How can a nanobody grip a surface where acidic side chains, arginines and leucines lie close together? Polar groups need partners when they leave water, while nonpolar ones need a close fit. The target posing this problem is a DUF222 domain-containing protein from Mycobacteriales, possibly just one domain of it. All structures and changes in binding here come from computation, not experiment.

Target: MTSDANTDRVGGEPRELLLRAIACITITRDRGGGGILSGKLPQELAEPFTRALMRIEAELLLHDADLFTATSGETRTQSERRADAFTAMILRLDD

Starting nanobody: QVQLVESGGGLVQPGGSLRLSCAASGFSIKHANVGWYRQAPGKQRELVARFSVSGFIYYADSVKGRFTISGDNAKNTVYLQMNSLKPEDTAVYYCNAIDLREISLSGPNDYWGQGTQVTVSS

In silico complex, binder last:
């Protein structure tokens, strides 16, 4: 039987791999008060990181599609959803 | 566990104002995407305003310029300030949250309050 162990996975990927991926990323502040994330992931970390991010983003997309009915107004962009997905991953890993 | 409790609804005349509150427990709103929805009798529930942890804010066209969503992290409470109210704003207003710390890949991820009635009538 497959199950998601709550201790070991974030976005369907091993927590340890994602933590190692985050360790390759630095945040520097720019003059506008924002942050720039930079780094280079080795292939064996980039794959699980990308998969986890995309899975979380897909869950957020399904939620957005389900709750937006008819609107001529503003919808959430993919980049906004990606930012929320990244935030969700970081917050889960910070546990 | 997780609970969202809306308050502040009531009867108000057209052109009036109300401030809705959504008190959250069991998670921190600073780590959540939160929103207000409303449902009039016989209608589908619709998104009114939404605020994400990433700082993005959405308002439905029908409420832009009249409604403002905000939050108070210290009180763990989300607000909807509703000004220039119209009879068309009459509905049950629901608070919704997704705790970004607890996203499940098998969904669903939404928490809902029980709602608060807003009635705009002369």
């Amino acid at each position: 039987m497959t199950s998601d162990a709550n201790t070991d996975r974030v976005g369907g990927e091993p927590r340890e791999l994602l933590l190692r991926a985050i360790a390759c990323i630095t945040i520097t502040r720019d003059r506008g008060g924002g942050g720039i994330l930079s780094g280079k992931l080795p292939q064996e970390l980039a794959e699980p990181f990308t998969r986890a991010l995309m899975r979380i983003e897909a869950e957020l997309l399904l939620h957005d599609a389900d709750l937006f009915t008819a609107t001529s107004g503003e919808t959430r962009t993919q980049s906004e959803r990606r930012a929320d997905a990244f935030t969700a991953m970081i917050l889960r890993l910070d546990d | 566990q997780v609970q969202l409790v809306e308050s502040g609804g009531g009867l108000v005349q057209p052109g009036g104002s109300l401030r809705l509150s959504c008190a959250a427990s069991g998670f921190s709103i600073k780590h959540a995407n939160v929103g207000w929805y409303r449902q009039a009798p016989g209608k589908q529930r619709e998104l009114v305003a939404r605020f994400s942890v990433s700082g993005f804010i959405y308002y439905a066209d029908s409420v832009k310029g009249r409604f403002t969503i905000s939050g108070d992290n210290a009180k763990n409470t989300v607000y909807l300030q509703m000004n220039s109210l119209k009879p068309e704003d009459t509905a049950v207003y629901y608070c919704n949250a997704i705790d970004l710390r607890e996203i499940s890949l098998s969904g669903p991820n939404d928490y809902w309050g029980q709602g608060t009635q807003v009635t705009v009538s002369s």

Numbering runs sequentially along each chain, not by an antibody scheme. Replacements are always in the binder, whose binding loops are CDR1, CDR2 and CDR3.

## Round 1

Q: The starting design has no reliable pose, so its contacts are unknown. Do N33H in CDR1 and F56K in CDR2 together send predicted binding up, down or nowhere?

A: Down. The pose stays uncertain, and neither replacement can be singled out.

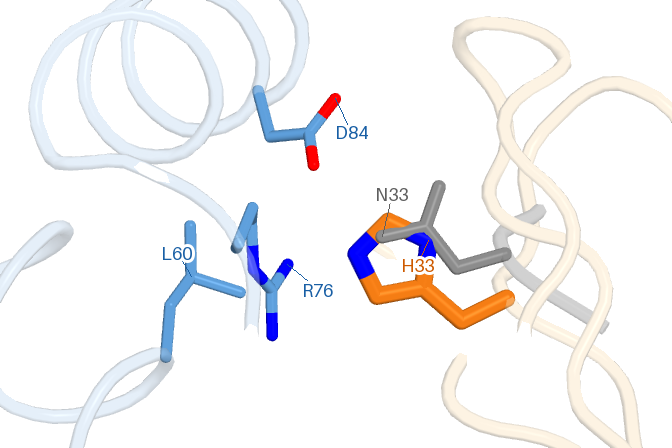
N33H near target L60, R76 and D84, with the old side chain gray, the new one orange and target residues blue. The close-ups each come from a single predicted structure, whose polar contacts are dashed; the text follows the consensus of the predictions, so the two can differ.

## Round 2

Q: R50K replaces a CDR2 arginine with no known partner. Is this variant predicted to bind more strongly than the start?

A: No, more weakly. The positive charge is preserved, but there is no dependable pose to explain the loss.

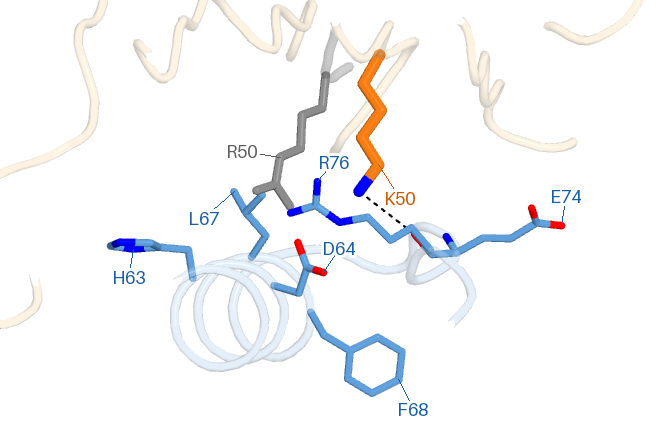
R50K with target H63, D64, E74 and R76.

## Round 3

Q: Y58P in CDR2 and L105I in CDR3 alter two residues of unknown contacts. Does the variant gain or lose predicted affinity?

A: It loses affinity. Proline restricts the backbone, but the paired change and unsettled pose leave the cause open.

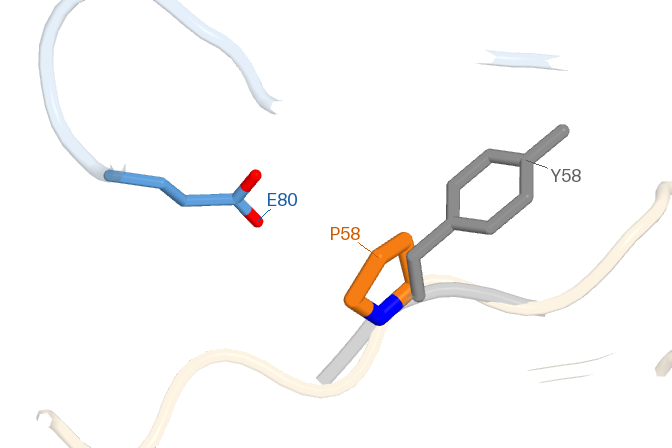
Y58P near target E80, with the old binder laid onto the new pose.

## Round 4

Q: V53I adds a carbon to a CDR2 side chain not yet placed on the target. What is it likely to do to binding?

A: Likely diminish it. No trustworthy contacts emerge to say why.

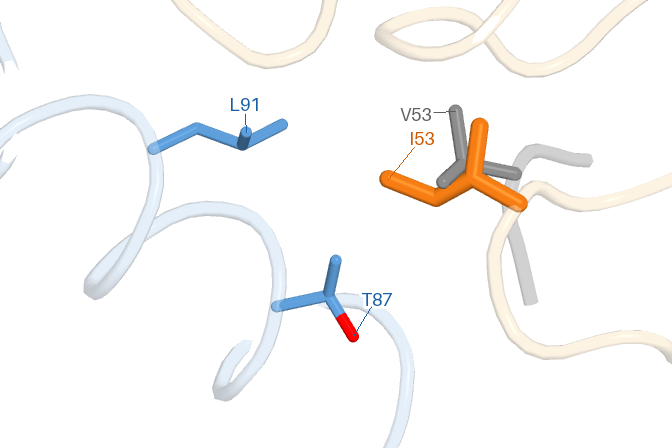
V53I with target T87 and L91.

## Round 5

Q: Are S54T in CDR2 and L100I in CDR3, both at positions without established contacts, expected to increase affinity?

A: No, a decrease is expected. Both add branching next to the backbone, but the pose remains unresolved and either could be responsible.

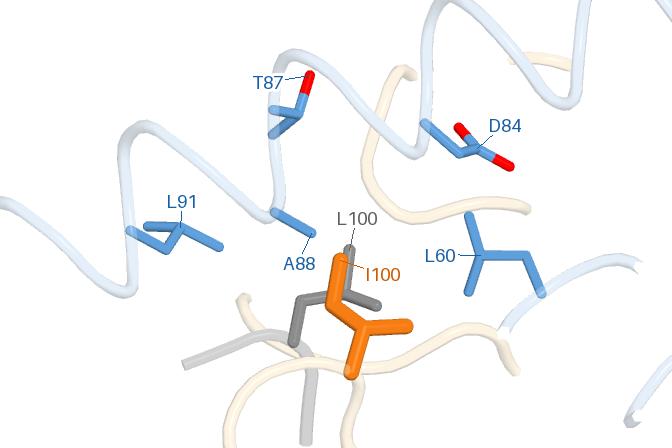
L100I with target L60, A88 and L91.

## Round 6

Q: V53L puts leucine in place of the still unplaced CDR2 valine. Is the target predicted to get a stronger partner?

A: No, a weaker one. As with isoleucine, extra bulk may be unwelcome, though no reliable structure shows this.

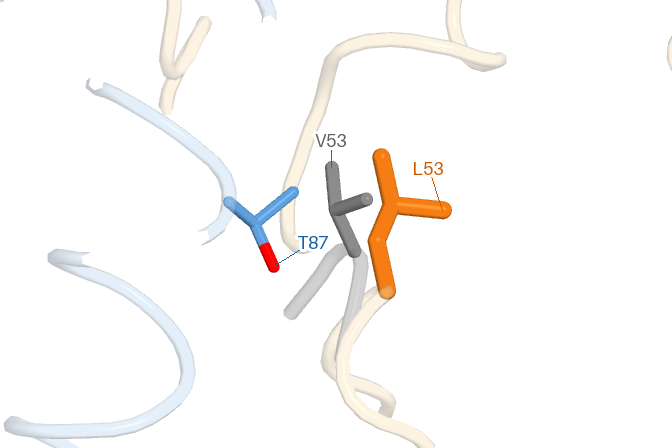
V53L beside target T87.

## Round 7

Q: F56M swaps a CDR2 aromatic ring, its partners unknown, for a flexible chain. Does predicted binding go up, go down or stay flat?

A: Down. The docking is still too uncertain to explain it. The start remains the best design so far.

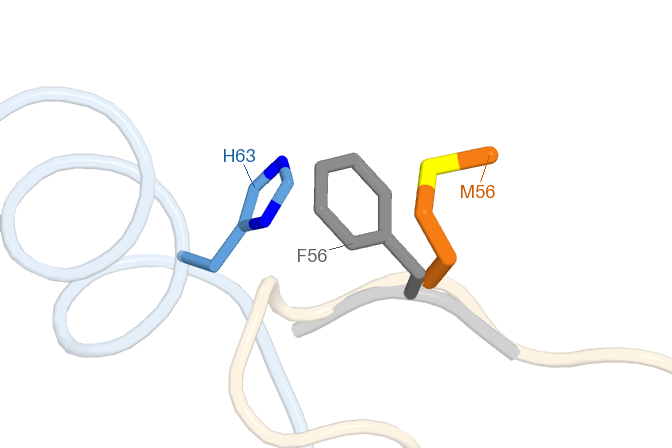
F56M near target H63, with the old binder laid onto the new pose.

## Round 8

Q: R101K replaces a CDR3 arginine with no established contacts. Is the variant modelled as a stronger binder than the best design so far?

A: Yes, stronger, and a credible pose appears. K101 rests against target L91 and forms a salt bridge with target D95. Lysine plausibly suits this spot by offering a nonpolar stem and a compact charged tip. R101K is carried forward.

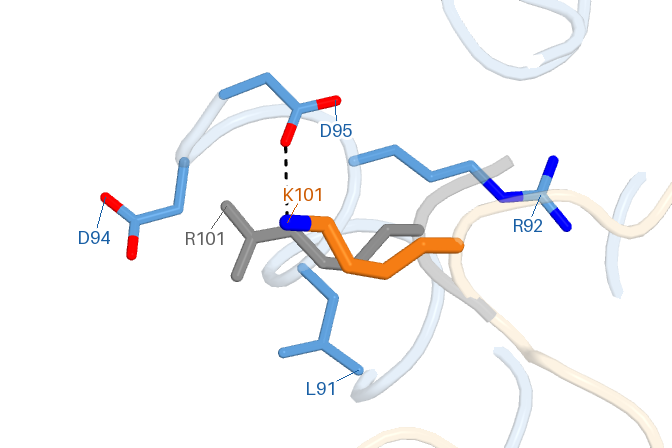
R101K with target L91, R92, D94 and D95.

## Round 9

Q: S54D and F56G both alter CDR2. S54 touches target A83 and hydrogen-bonds to the backbone of A83 and D84 and to the D84 and T87 side chains. F56 lies against target E80 and A83. Is predicted affinity gained or lost?

A: Lost, by a wide margin, along with any reliable pose. Aspartate may repel target D84, and glycine gives up the ring's packing, but their effects cannot be separated.

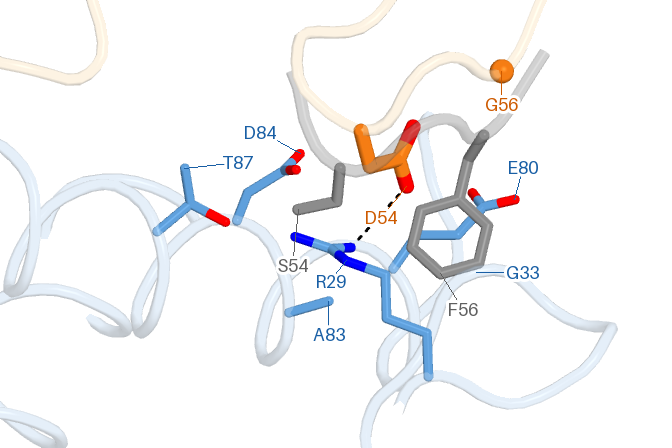
S54D and F56G with target E80, A83, D84 and T87.

## Round 10

Q: I103N replaces a CDR3 isoleucine that only grazes target E59, L60 and R92. What is the likely effect on binding?

A: Likely an enhancement. N103 merely brushes target R92, but hydrogen bonds appear elsewhere: binder S104 to target E59, and the backbones of binder S54 and E102 to target D84 and R92, respectively. A polar residue may let the loop settle better. I103N is kept.

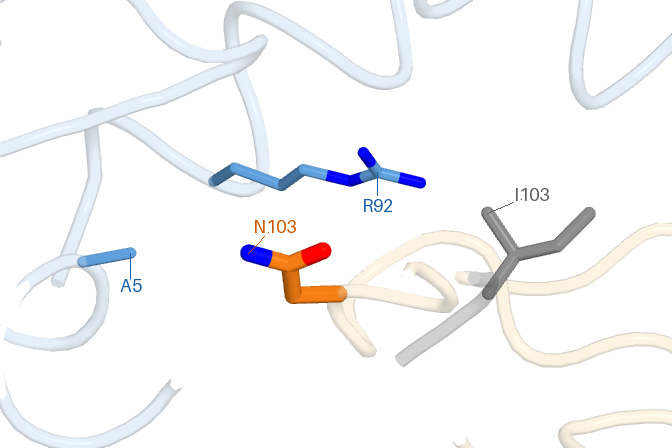
I103N near target A5 and R92, with the old binder laid onto the new pose.

## Round 11

Q: S52I replaces a CDR2 serine that hydrogen-bonds to target D84. Is affinity expected to increase?

A: No, a large decrease is expected, and the pose becomes uncertain. Isoleucine cannot supply that bond and probably crowds the carboxylate.

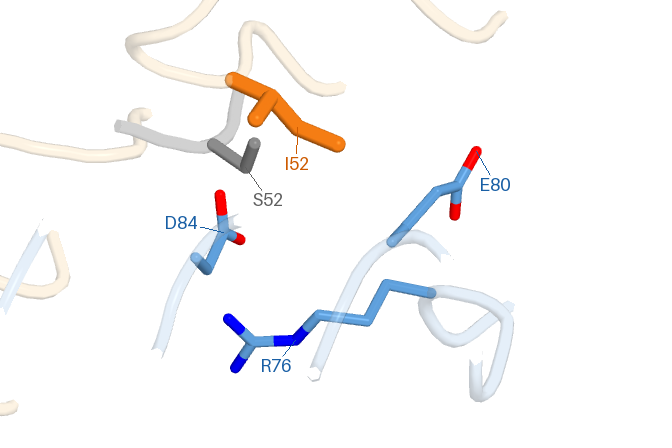
S52I with target R76, E80 and D84.

## Round 12

Q: L100N alters a CDR3 leucine that nestles against target L60 and A88 while its backbone hydrogen-bonds to target R92. Does the model give the target a stronger partner?

A: No, a far weaker one, with no dependable pose. A small polar amide is probably a poor match for this nonpolar patch.

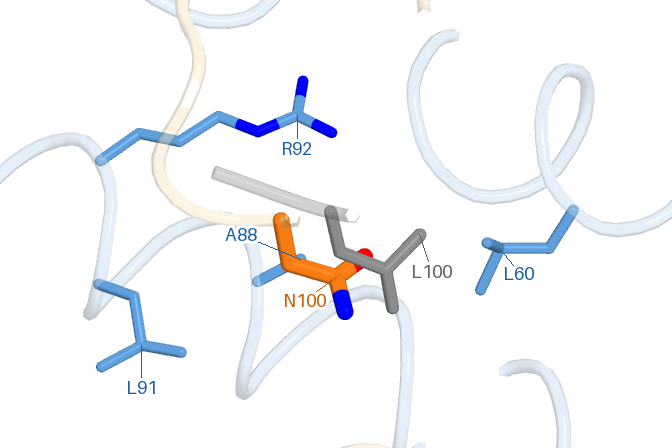
L100N with target L60, A88, L91 and R92.

## Round 13

Q: N33D and Y58K come together. In CDR1, N33 lightly touches target R76 and D84. In CDR2, Y58 packs against target R76 and E80 and hydrogen-bonds to E80. Is predicted binding up, down or flat?

A: Up. D33 forms a salt bridge with target R76, though it sits near the like charge of D84. K58 lies along target E74 and pairs with its charge. Binder framework residues Q44 and R45 gain contact with target T71, while binder L47 and L100 lose their packing on target F68 and A88, respectively. Charge matching probably helps, but neither replacement alone can take the credit. Both are kept.

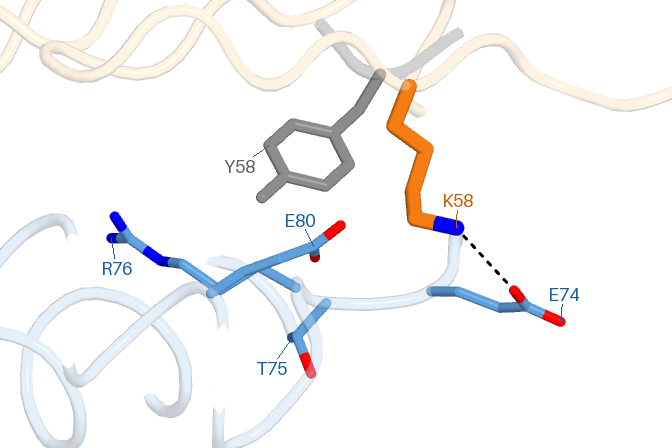
Y58K with target E74, R76 and E80.

## Round 14

Q: L100W and N103R both alter CDR3. L100 touches target L60 and keeps its backbone bond to target R92, while N103 skims target R9, E59 and R92. Is this a stronger predicted binder than the best design so far?

A: Yes, stronger. W100 spreads across target E59, L60 and H63 and retains the backbone bond, whereas R103 only grazes E59 and R92. Binder W112 gains contact with target T71, and binder S104 loses its bond to E59. The ring's broader coverage is a plausible cause, though it is not tested alone. Both replacements are carried forward.

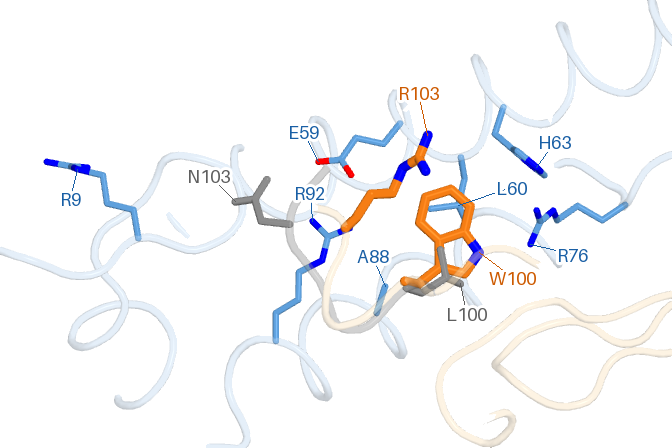
L100W and N103R with target E59, L60, H63 and R92.

## Round 15

Q: S54Y replaces the CDR2 serine that sits against target D84 and hydrogen-bonds to D84, T87 and the backbone of A83. Does the variant gain or lose computed affinity?

A: It loses affinity. Y54 leans on target A83 and D84 and keeps a backbone bond to D84, but the other hydrogen bonds vanish, and binder F56 no longer touches D84. Tyrosine's hydroxyl probably reaches too far to stand in for serine's.

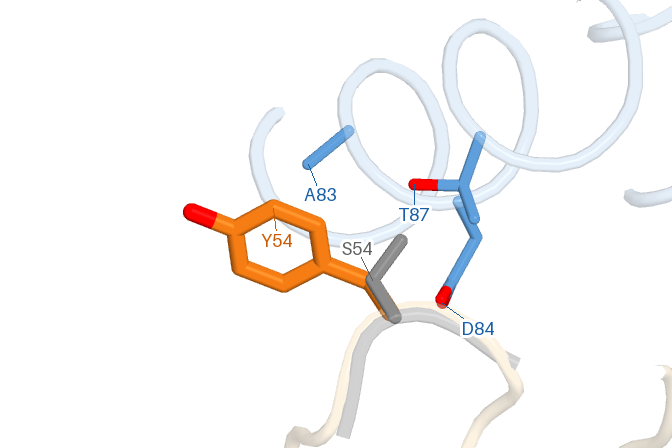
S54Y with target A83, D84 and T87.

## Round 16

Q: K30I alters a CDR1 lysine with no steady target contact, and V53Y a CDR2 valine tucked against target D84 and T87. What are they likely to do to binding?

A: Likely diminish it sharply, and the pose is no longer reliable. Crowding at position 53 would fit the isoleucine and leucine results, but K30I may also contribute.

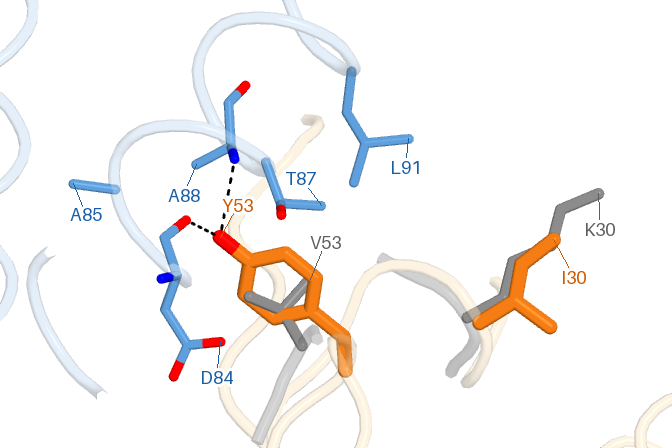
V53Y and K30I with target D84, T87, A88 and L91.

## What the target wants

The best design overall comes from round 14 and carries N33D, Y58K, L100W, R101K and I103R. It is predicted to bind far better than the start, with a confidently modelled interface.

Final nanobody: QVQLVESGGGLVQPGGSLRLSCAASGFSIKHADVGWYRQAPGKQRELVARFSVSGFIKYADSVKGRFTISGDNAKNTVYLQMNSLKPEDTAVYYCNAIDWKERSLSGPNDYWGQGTQVTVSS

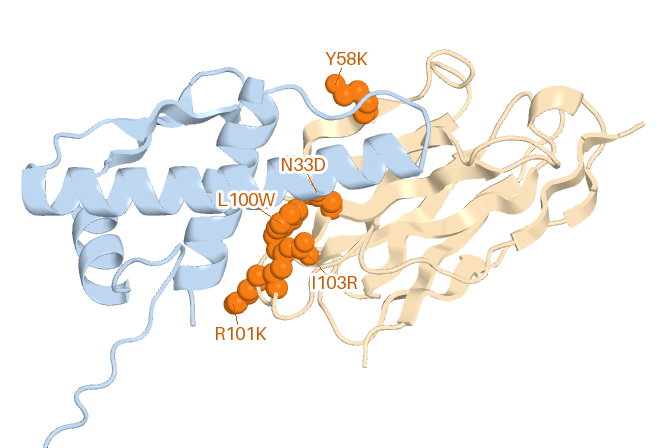
The final complex, with the target pale blue, the binder pale orange and side chains that differ from the start as orange spheres.

The predictions favor small CDR2 residues around target D84 and T87: serines at 52 and 54 for hydrogen bonds, and valine at 53. Beside them, binder F56 covers target E80, A83 and D84.

In CDR3, they favor a large nonpolar side chain at 100 over target L60 and H63. They also favor lysine at 101, which in the final model rests on target L91 and bonds to the backbone of D94. Position 103 makes little contact and accepts polar residues.

Complementary charges are favored as a pair: binder D33 faces target R76, and binder K58 ends up touching target E74 and forming a salt bridge with E80. Framework residues Y37, Q44, R45, L47 and W112 hold the target stretch from L67 to S72, though none is varied here.

The predictions argue against extra bulk at 52, 53 or 54 and a small polar residue at 100. With less certainty, they also discourage an acid at 54 or giving up the ring at 56.